# Mutating a helical minibinder against a Vibrionaceae DUF2787 protein

The target was a DUF2787 domain-containing protein from Vibrionaceae, and the sequence used may represent one domain of it. Its site combined β-strands and loops, offering aromatic, aliphatic and charged side chains.

Target sequence: MNKTMPHPLLVDYLNTLIKKLDIPGYASRVALNFRISEYYRSRTGFPPVEVQLERGPSHSSHSTWRIVFVTSFSYPTENASEVDVELYFNFLRGWFYQPDAERCNLHQPKVTALYQSYEVAFLRQLALNSFDIIQATITAIDHAKAATELPYKKEKNNYGQTYH

Starting binder, 76 residues: MTREEFLDKVIDLVLAREDLKSPNKLAFLSEFDQMADAFYGDEVDFTDEEVKELAEEYLKEFKKRVKEEEEREKNQ

Folding the sequences together gives this model.
């Protein structure tokens, strides 16, 4: 039973962060983007991270968010003008992906070791407050719950809104 | 085939595309996963060719949305 899973410390940290962002009760998925501005200029330091989280159908603003995937980005070549996916860990469907390779099972021992090493490094950067840009975007909503909320108070917190 | 087999085939088809950057491939697959959970049962009655055609249709609409969004951002 060697499953690759996010460490509880990361889950707890991200849940605390999301609670501070006042995400609408009808949001069912959120993408968190962590960036160090200097990385894009110098191409050194810790690369950008995206974490997508979801909460279940009975969710409220106090529901526990679960990690769907963690993505690391980097410049694929010295001459690239944009970052691209470097590592992709999908916990919902259990697969791992890198460009130029066939995707594989997330729970293979080599992928587990890679994720654990990556997660330790990411947690260290979070503890050091290294990310100067942290953005949240709503990527899915619970339509039943959205329909019951008063439009006056929630109209501007629709799908795709960015929270800082 | 099972829904899991269907999803696996779509994932592999999308990851093999050369006309999409990896972030857009993964964004599409995230949307597709949510759509498939909402609209398909545990079994689907598709041939491999039908899966390919369906994936192409969804990708075509996704790419159109991405292009429109990029044009709006350029014009702001």
């Amino acid at each position: 039973m060697n499953k690759t899973m996010p460490h509880p410390l990361l889950v707890d940290y991200l849940n605390t962060l999301i609670k501070k962002l006042d995400i609408p009760g009808y949001a069912s998925r959120v993408a968190l983007n962590f960036r160090i501005s200097e990385y894009y200029r110098s191409r050194t330091g810790f690369p950008p991270v995206e974490v997508q989280l979801e909460r279940g159908p009975s969710h409220s603003s106090h529901s526990t968010w679960r990690i769907v995937f963690v993505t690391s980005f980097s410049y694929p070549t010295e001459n690239a003008s944009e970052v691209d996916v470097e590592l992709y860990f999908n916990f919902l469907r259990g697969w791992f992906y890198q460009p130029d390779a066939e995707r594989c099972n997330l729970h293979q021992p080599k992928v587990t070791a890679l994720y654990q090493s990556y997660e330790v490094a990411f947690l260290r950067q979070l503890a050091l407050n290294s990310f100067d840009i942290i953005q949240a975007t709503i990527t899915a909503i619970d339509h039943a719950k959205a329909a019951t909320e008063l439009p006056y108070k929630k109209e501007k917190n629709n799908y795709g809104q960015t929270y800082h | 085939m099972t829904r899991e087999e269907f999803l696996d085939k779509v994932i592999d088809l999308v990851l093999a595309r050369e006309d999409l950057k990896s972030p857009n491939k993964l964004a599409f697959l995230s949307e597709f996963d949510q759509m498939a959970d909402a609209f398909y049962g545990d079994e689907v009655d598709f041939t491999d060719e039908e899966v390919k055609e369906l994936a192409e249709e969804y990708l075509k609409e996704f790419k159109k949305r991405v292009k429109e969004e990029e044009e709006r951002e350029k014009n702001q």

The binder met the site mainly through its first two helices. Helix 1 lay against target Trp95 and Arg103, while helix 2 ran from target Asp84 and Val85, past Tyr88 and Tyr97, to Arg29 and Arg93. All structures and binding effects here were computed, and only experiments could confirm them.

Each variant was made from, and compared with, the best design so far, called the template. Mutated residues always belong to the binder.

## Asp8→Tyr

Asp8, in helix 1, held target Arg103 through a salt bridge and a backbone hydrogen bond. Replacing it with tyrosine was predicted to impair binding. The ring packed on target Trp95 and Arg103 and hydrogen-bonded to the backbone of Arg93, but binder Ile11 lost touch with Arg103. The new packing apparently could not repay the lost charge pair.

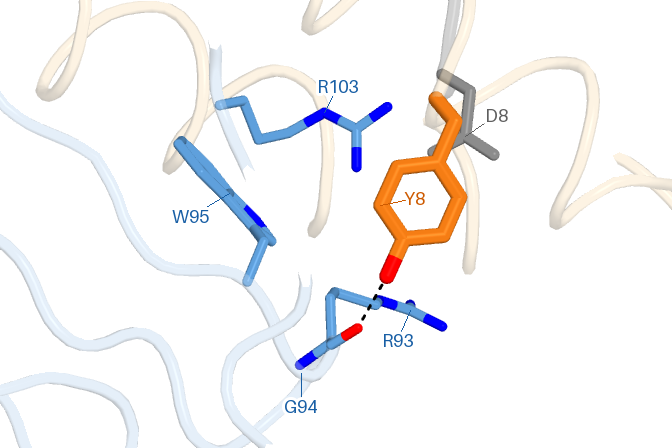
Asp8→Tyr near target Arg93, Trp95 and Arg103, with the old side chain gray, the new one orange and target residues blue. Throughout, dashed lines are the polar contacts of just the one model drawn; the discussion ignores those that don't recur across predictions.

## Ser22→Pro + Gln34→Met

Ser22, at the start of helix 2, touched target Val85 and hydrogen-bonded to Tyr97; further along, Gln34 rested on target Arg29. Computed binding went up, and this variant became the template.

Pro22 packed on target Asp84, Val85 and Pro99, and Met34 stayed on Arg29, although binder Lys21 lost its salt bridge to target Glu82. Proline often suits the beginning of a helix, and methionine can lie along arginine's aliphatic stem. Either could have contributed.

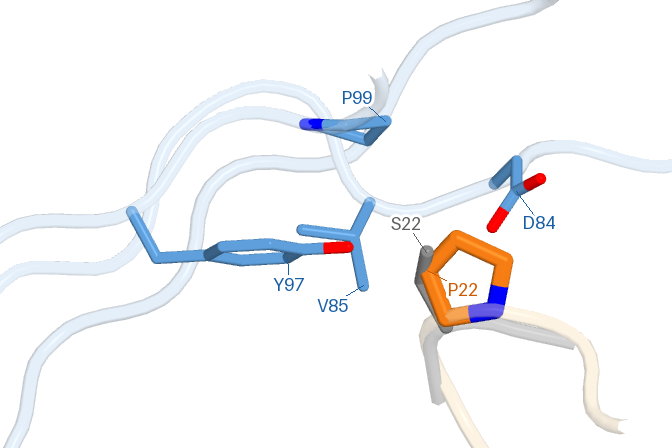
Ser22→Pro beside target Asp84, Val85, Tyr97 and Pro99.

## Ile11→Leu + Ala38→Trp

Ile11 packed from helix 1 onto target Trp95 and Arg103, whereas Ala38, in helix 2, had no consistent partner. The pair was far inferior by the score, and no reliable bound arrangement emerged. Leucine's different branching may have fitted poorly, or tryptophan may have been too bulky; the effects could not be separated.

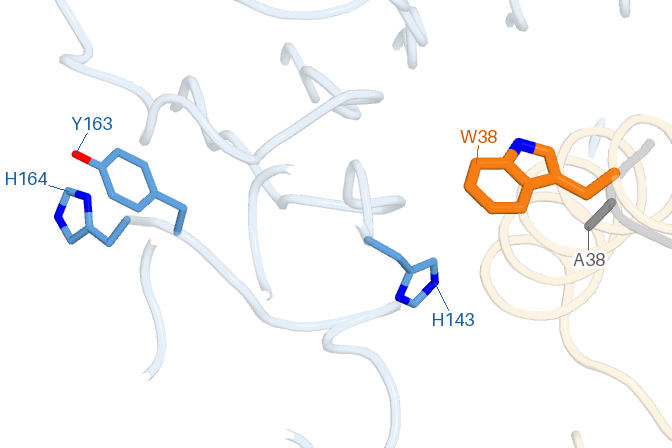
Ala38→Trp near target His143, Tyr163 and His164.

## Phe39→Glu

Phe39, in helix 2, made no lasting contact with the target. Glutamate left computed binding essentially unchanged, so the template was kept. The binder shifted, but the new residue found no partner either, which probably explains why so drastic a chemical change mattered little.

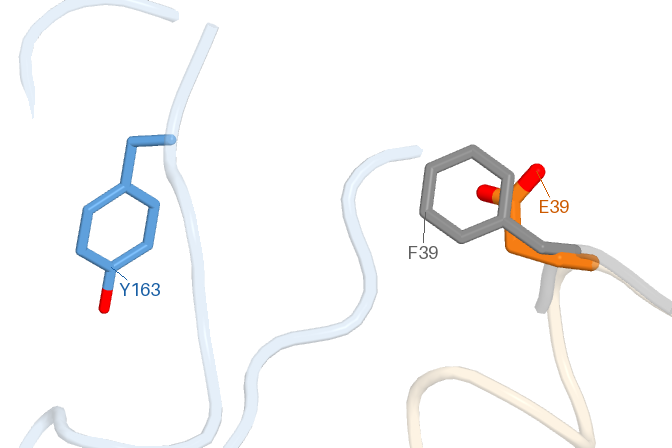
Phe39→Glu with target Tyr163.

## Pro23→Met

Pro23, near the start of helix 2, lay against target Asp84 and Val85. Methionine was predicted to improve binding and was carried forward.

The binder moved, and the backbone of Met23 hydrogen-bonded to target Asp84. Binder Lys21 regained its salt bridge with target Glu82, while Pro22 left Val85. Proline has no amide hydrogen, so replacing it probably freed a backbone donor. An exposed amide in a helix's first turn is a natural partner for aspartate.

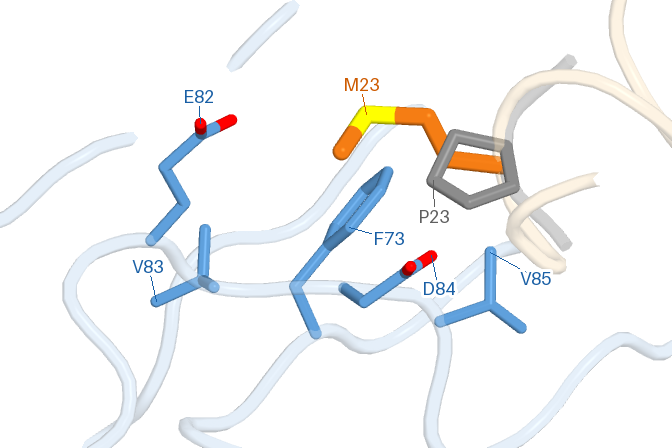
Pro23→Met beside target Phe73, Glu82, Asp84 and Val85.

## Met34→Trp

Met34 rested on target Arg29. With tryptophan there, the variant was about level with the template by the score and was not adopted. The binder repositioned, and the ring lay on target Ala140 and His143 instead. One packing contact seems to have been traded for another of similar worth.

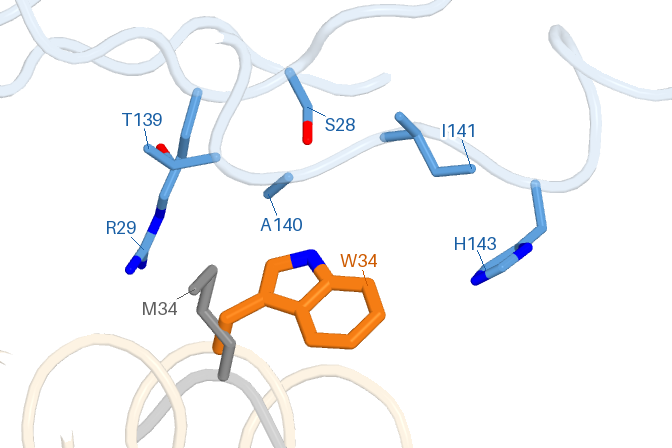
Met34→Trp near target Arg29, Thr139, Ala140 and His143.

## Met23→Ser

Met23 engaged target Asp84 through its backbone. Shrinking it to serine made no appreciable difference to predicted binding, and methionine stayed. Ser23 kept the backbone bond and added a side-chain hydrogen bond to Asp84, on which binder Lys21 now packed. That such different side chains fared alike suggested that the backbone amide was what counted.

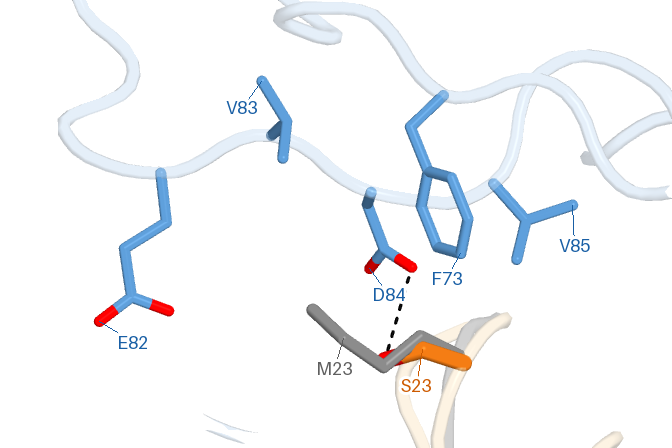
Met23→Ser beside target Glu82, Asp84 and Val85.

## Asp33→Phe

Asp33, in helix 2, formed salt bridges with target Arg29 and Arg93. Computed binding went down with phenylalanine.

The ring packed on target Arg93 and Trp95, and binder Leu7 reached Arg93 as the binder shifted. However, the original salt bridges vanished, along with the links from binder Ser30 to target Gln52 and from binder Asp37 to Arg93. This basic patch seemed better served by a polar network than by added greasy surface.

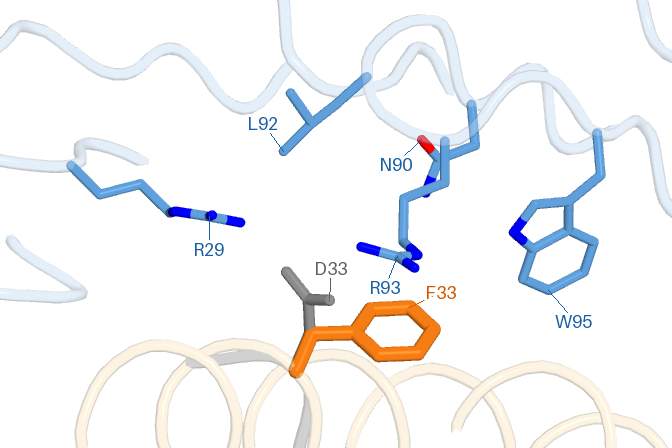
Asp33→Phe among target Arg29, Leu92, Arg93 and Trp95.

## Asp12→Val

Asp12, a turn beyond Asp8 in helix 1, also formed a salt bridge with target Arg103. Valine was predicted to impair binding severely, and the binder could no longer be placed with confidence. Losing the charge pair was the likeliest cause, though β-branched valine also favors helices only weakly.

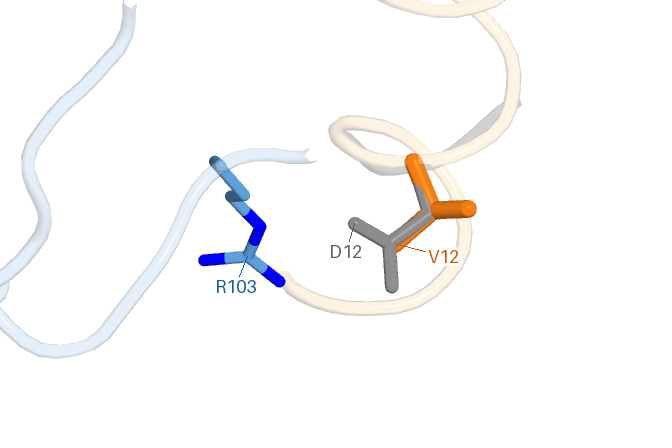
Asp12→Val with target Arg103, the variant overlaid on the template's pose.

## Arg3→Lys + Leu26→Met

Arg3, in helix 1, had no regular target contact, while Leu26 in helix 2 nestled among target Val85, Tyr88, Trp95 and Tyr97. Computed binding held roughly steady, and the template remained.

Lys3 likewise had no partner, and Met26 kept the aromatic contacts but not Val85. As the binder shifted, its Leu15 left target Trp95 and its Asp37 lost the salt bridge to target Arg93. Methionine appeared to be an adequate hydrophobic substitute.

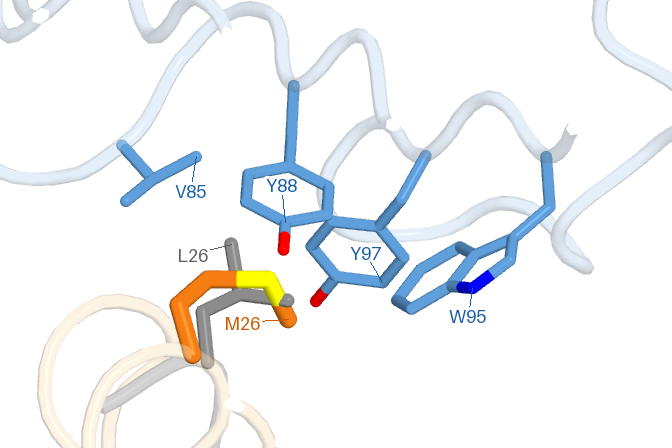
Leu26→Met among target Val85, Tyr88, Trp95 and Tyr97, with the old binder overlaid on the new pose.

## Leu7→Pro + Asp33→Asn + Met34→Lys + Asp37→Glu

Leu7, in helix 1, only grazed target Arg93. In helix 2, Asp33 paired with target Arg29 and Arg93, Met34 lay on Arg29, and Asp37 paired with Arg93. Computed binding fell sharply, leaving no trustworthy model of the complex.

Proline could have disrupted helix 1, while removing an acid and adding lysine would oppose the target's arginines. No single mutation could be blamed.

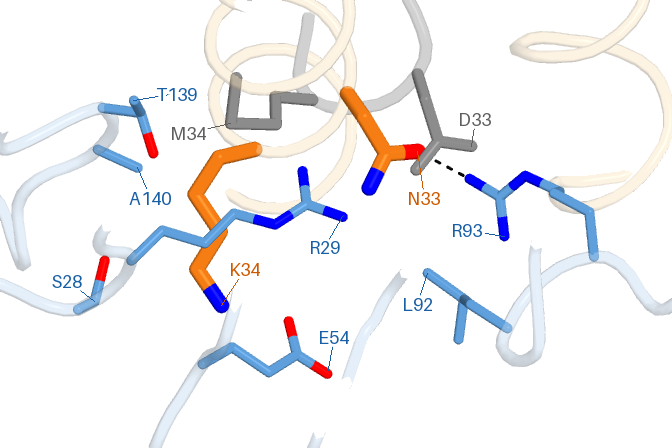
Met34→Lys and Asp33→Asn near target Arg29, Glu54, Leu92 and Arg93.

## Met23→Gln + Leu26→Arg + Leu29→Tyr + Met34→Gln

Along helix 2, the Met23 backbone bonded to target Asp84, Leu26 filled the aromatic pocket, Leu29 brushed target Trp95, and Met34 touched target Arg29. The variant was greatly inferior by the score, with its placement unresolved. Arg26 was the chief suspect, since burying a charge among hydrophobic residues is costly, but it was not tested alone.

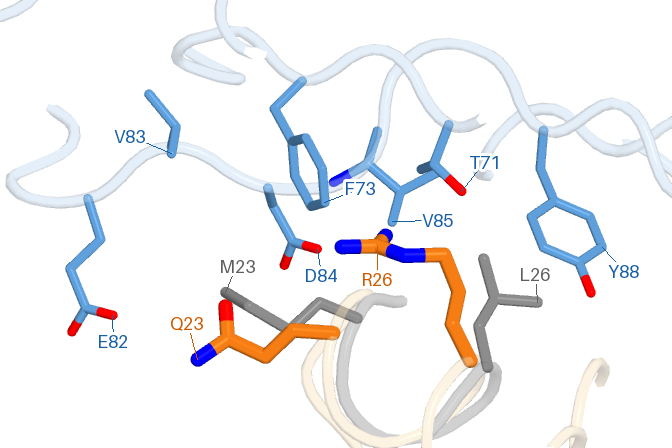
Leu26→Arg and Met23→Gln near target Phe73, Asp84, Val85 and Tyr88, overlaid on the template's pose.

## Lys25→Leu

Lys25, early in helix 2, made only glancing contact with target Tyr97. Leucine was predicted to impair binding heavily, and no dependable complex was obtained. So marginal a contact did not explain so large an effect.

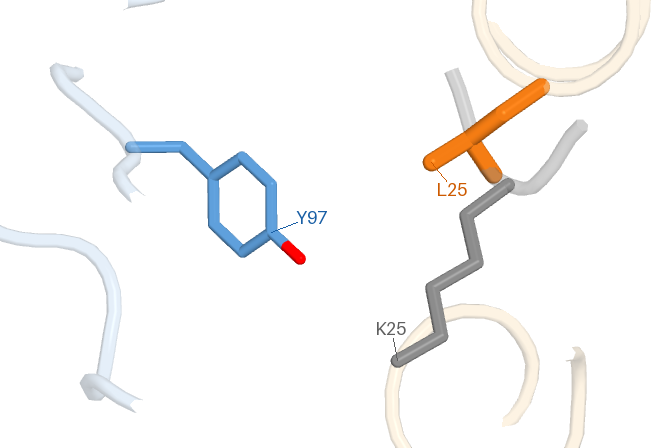
Lys25→Leu with target Tyr97, overlaid on the template's pose.

## Leu7→Pro + Asp12→Ile + Leu15→Glu + Leu26→Met

In helix 1, Leu7 skimmed target Arg93, Asp12 paired with Arg103, and Leu15 packed on Trp95, Tyr97 and Arg103. Binder Leu26 occupied the neighboring pocket. Computed binding dropped steeply, and the docking became uncertain.

Met26 had been tolerated before, so suspicion fell on helix 1. It had gained a proline, lost the acid whose replacement by valine had been so costly, and now presented a charge to aromatic rings.

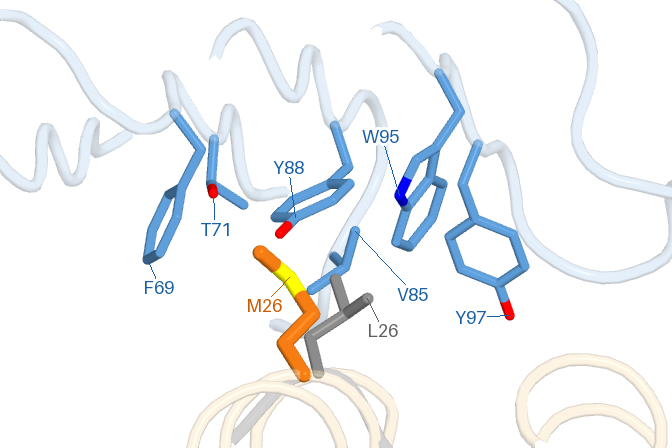
Leu26→Met near target Val85, Tyr88, Trp95 and Tyr97, overlaid on the template's pose.

## Ser30→Asn + Asp37→Thr + Phe39→Glu + Glu61→Asp

In helix 2, Ser30 hydrogen-bonded to target Gln52 and Asp37 formed a salt bridge with target Arg93. Neither Phe39 nor Glu61, in helix 3, had a steady partner. This combination was superior by the score and became the template.

Asn30 hydrogen-bonded to target Arg29 and Gln52 and packed on Phe69. Thr37 held target Arg93 by a hydrogen bond, while binder Asp33 gave up its salt bridge to Arg29. Glu39, earlier neutral on its own, and Asp61 stayed clear of the target. Asparagine's longer reach was a plausible source of the gain, but no variant isolated it.

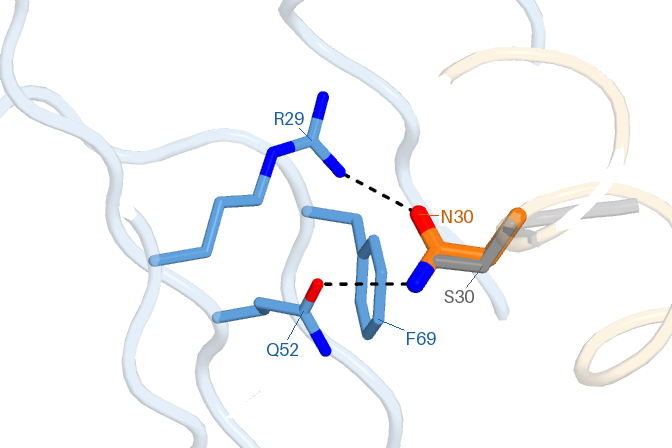
Ser30→Asn with target Arg29, Gln52 and Phe69.

## Asp8→Leu + Ile11→Lys

Asp8 still held target Arg103, and Ile11 packed on both Arg103 and Trp95. Changing them together was predicted to impair binding, so neither mutation was kept.

Leu8 scarcely reached Trp95, and Lys11 packed only on that ring. Binder Leu15 lost target Trp95 and Arg103, and Pro22 moved from target Pro99 to Tyr97. New packing by binder Leu7 on target Arg93 and Leu29 on Trp95 did not compensate. Removing an acid and adding a base beside Arg103 probably loosened helix 1's grip.

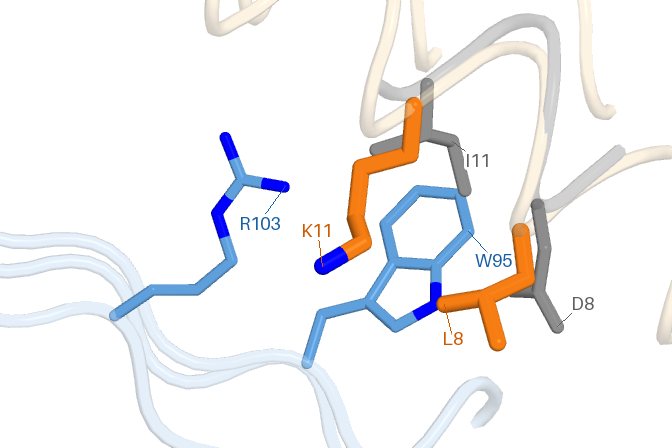
Ile11→Lys and Asp8→Leu beside target Trp95 and Arg103.

## Leu26→Gln

Leu26 remained seated among target Val85, Tyr88, Trp95 and Tyr97. With glutamine, computed binding went down by a wide margin.

The binder shifted, and Gln26 hydrogen-bonded to target Thr71 and packed on Thr71, Val85 and Tyr88, abandoning Trp95 and Tyr97. Since similarly sized methionine had been tolerated, polarity was the likely problem.

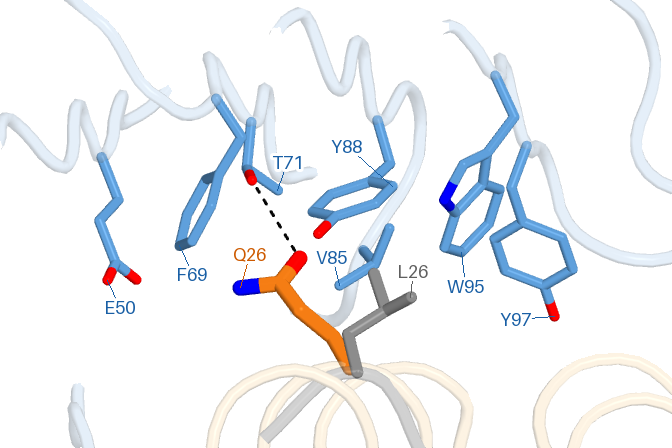
Leu26→Gln among target Thr71, Val85, Tyr88, Trp95 and Tyr97.

## The final design

The best design carried Ser22→Pro + Pro23→Met + Ser30→Asn + Gln34→Met + Asp37→Thr + Phe39→Glu + Glu61→Asp. It was far superior to the start by the score, and its interface was predicted with confidence.

Final sequence: MTREEFLDKVIDLVLAREDLKPMNKLAFLNEFDMMATAEYGDEVDFTDEEVKELAEEYLKDFKKRVKEEEEREKNQ

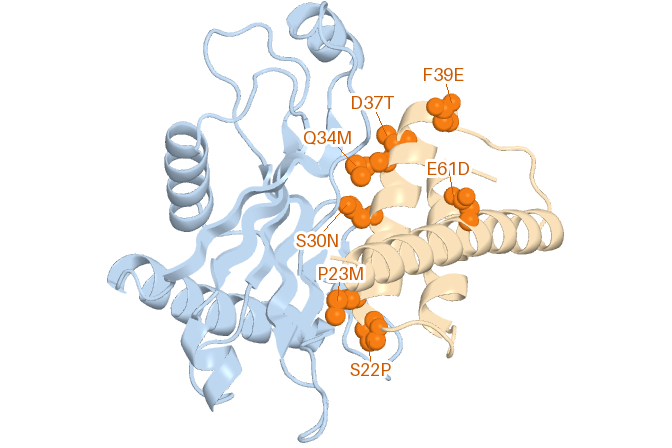
The final complex, with the target pale blue, the binder pale orange and side chains that differ from the start as orange spheres.

## What this target wants from a binder

The predictions favored a hydrophobic center flanked by polar contacts. Binder position 26 suited leucine or methionine against target Tyr88, Trp95 and Tyr97, with Ile11 and Leu15 extending the packing over Trp95. Beside them, binder Asp8 and Asp12 supplied negative charge for target Arg103.

At the start of helix 2, the models favored a free backbone amide at position 23 for target Asp84, with methionine or serine serving equally. Further along, they favored Asp33 facing target Arg93, and accepted methionine or tryptophan at 34. Binder Pro22, Met34, Asn30 and Thr37 all belonged to improved variants, though only in combination with other mutations.

The predictions argued against polar residues at 26, hydrophobic replacements for the acids at 8, 12 and 33, and proline at 23. Proline within helix 1 was suspect, and Lys25 was best left alone despite its slight contact.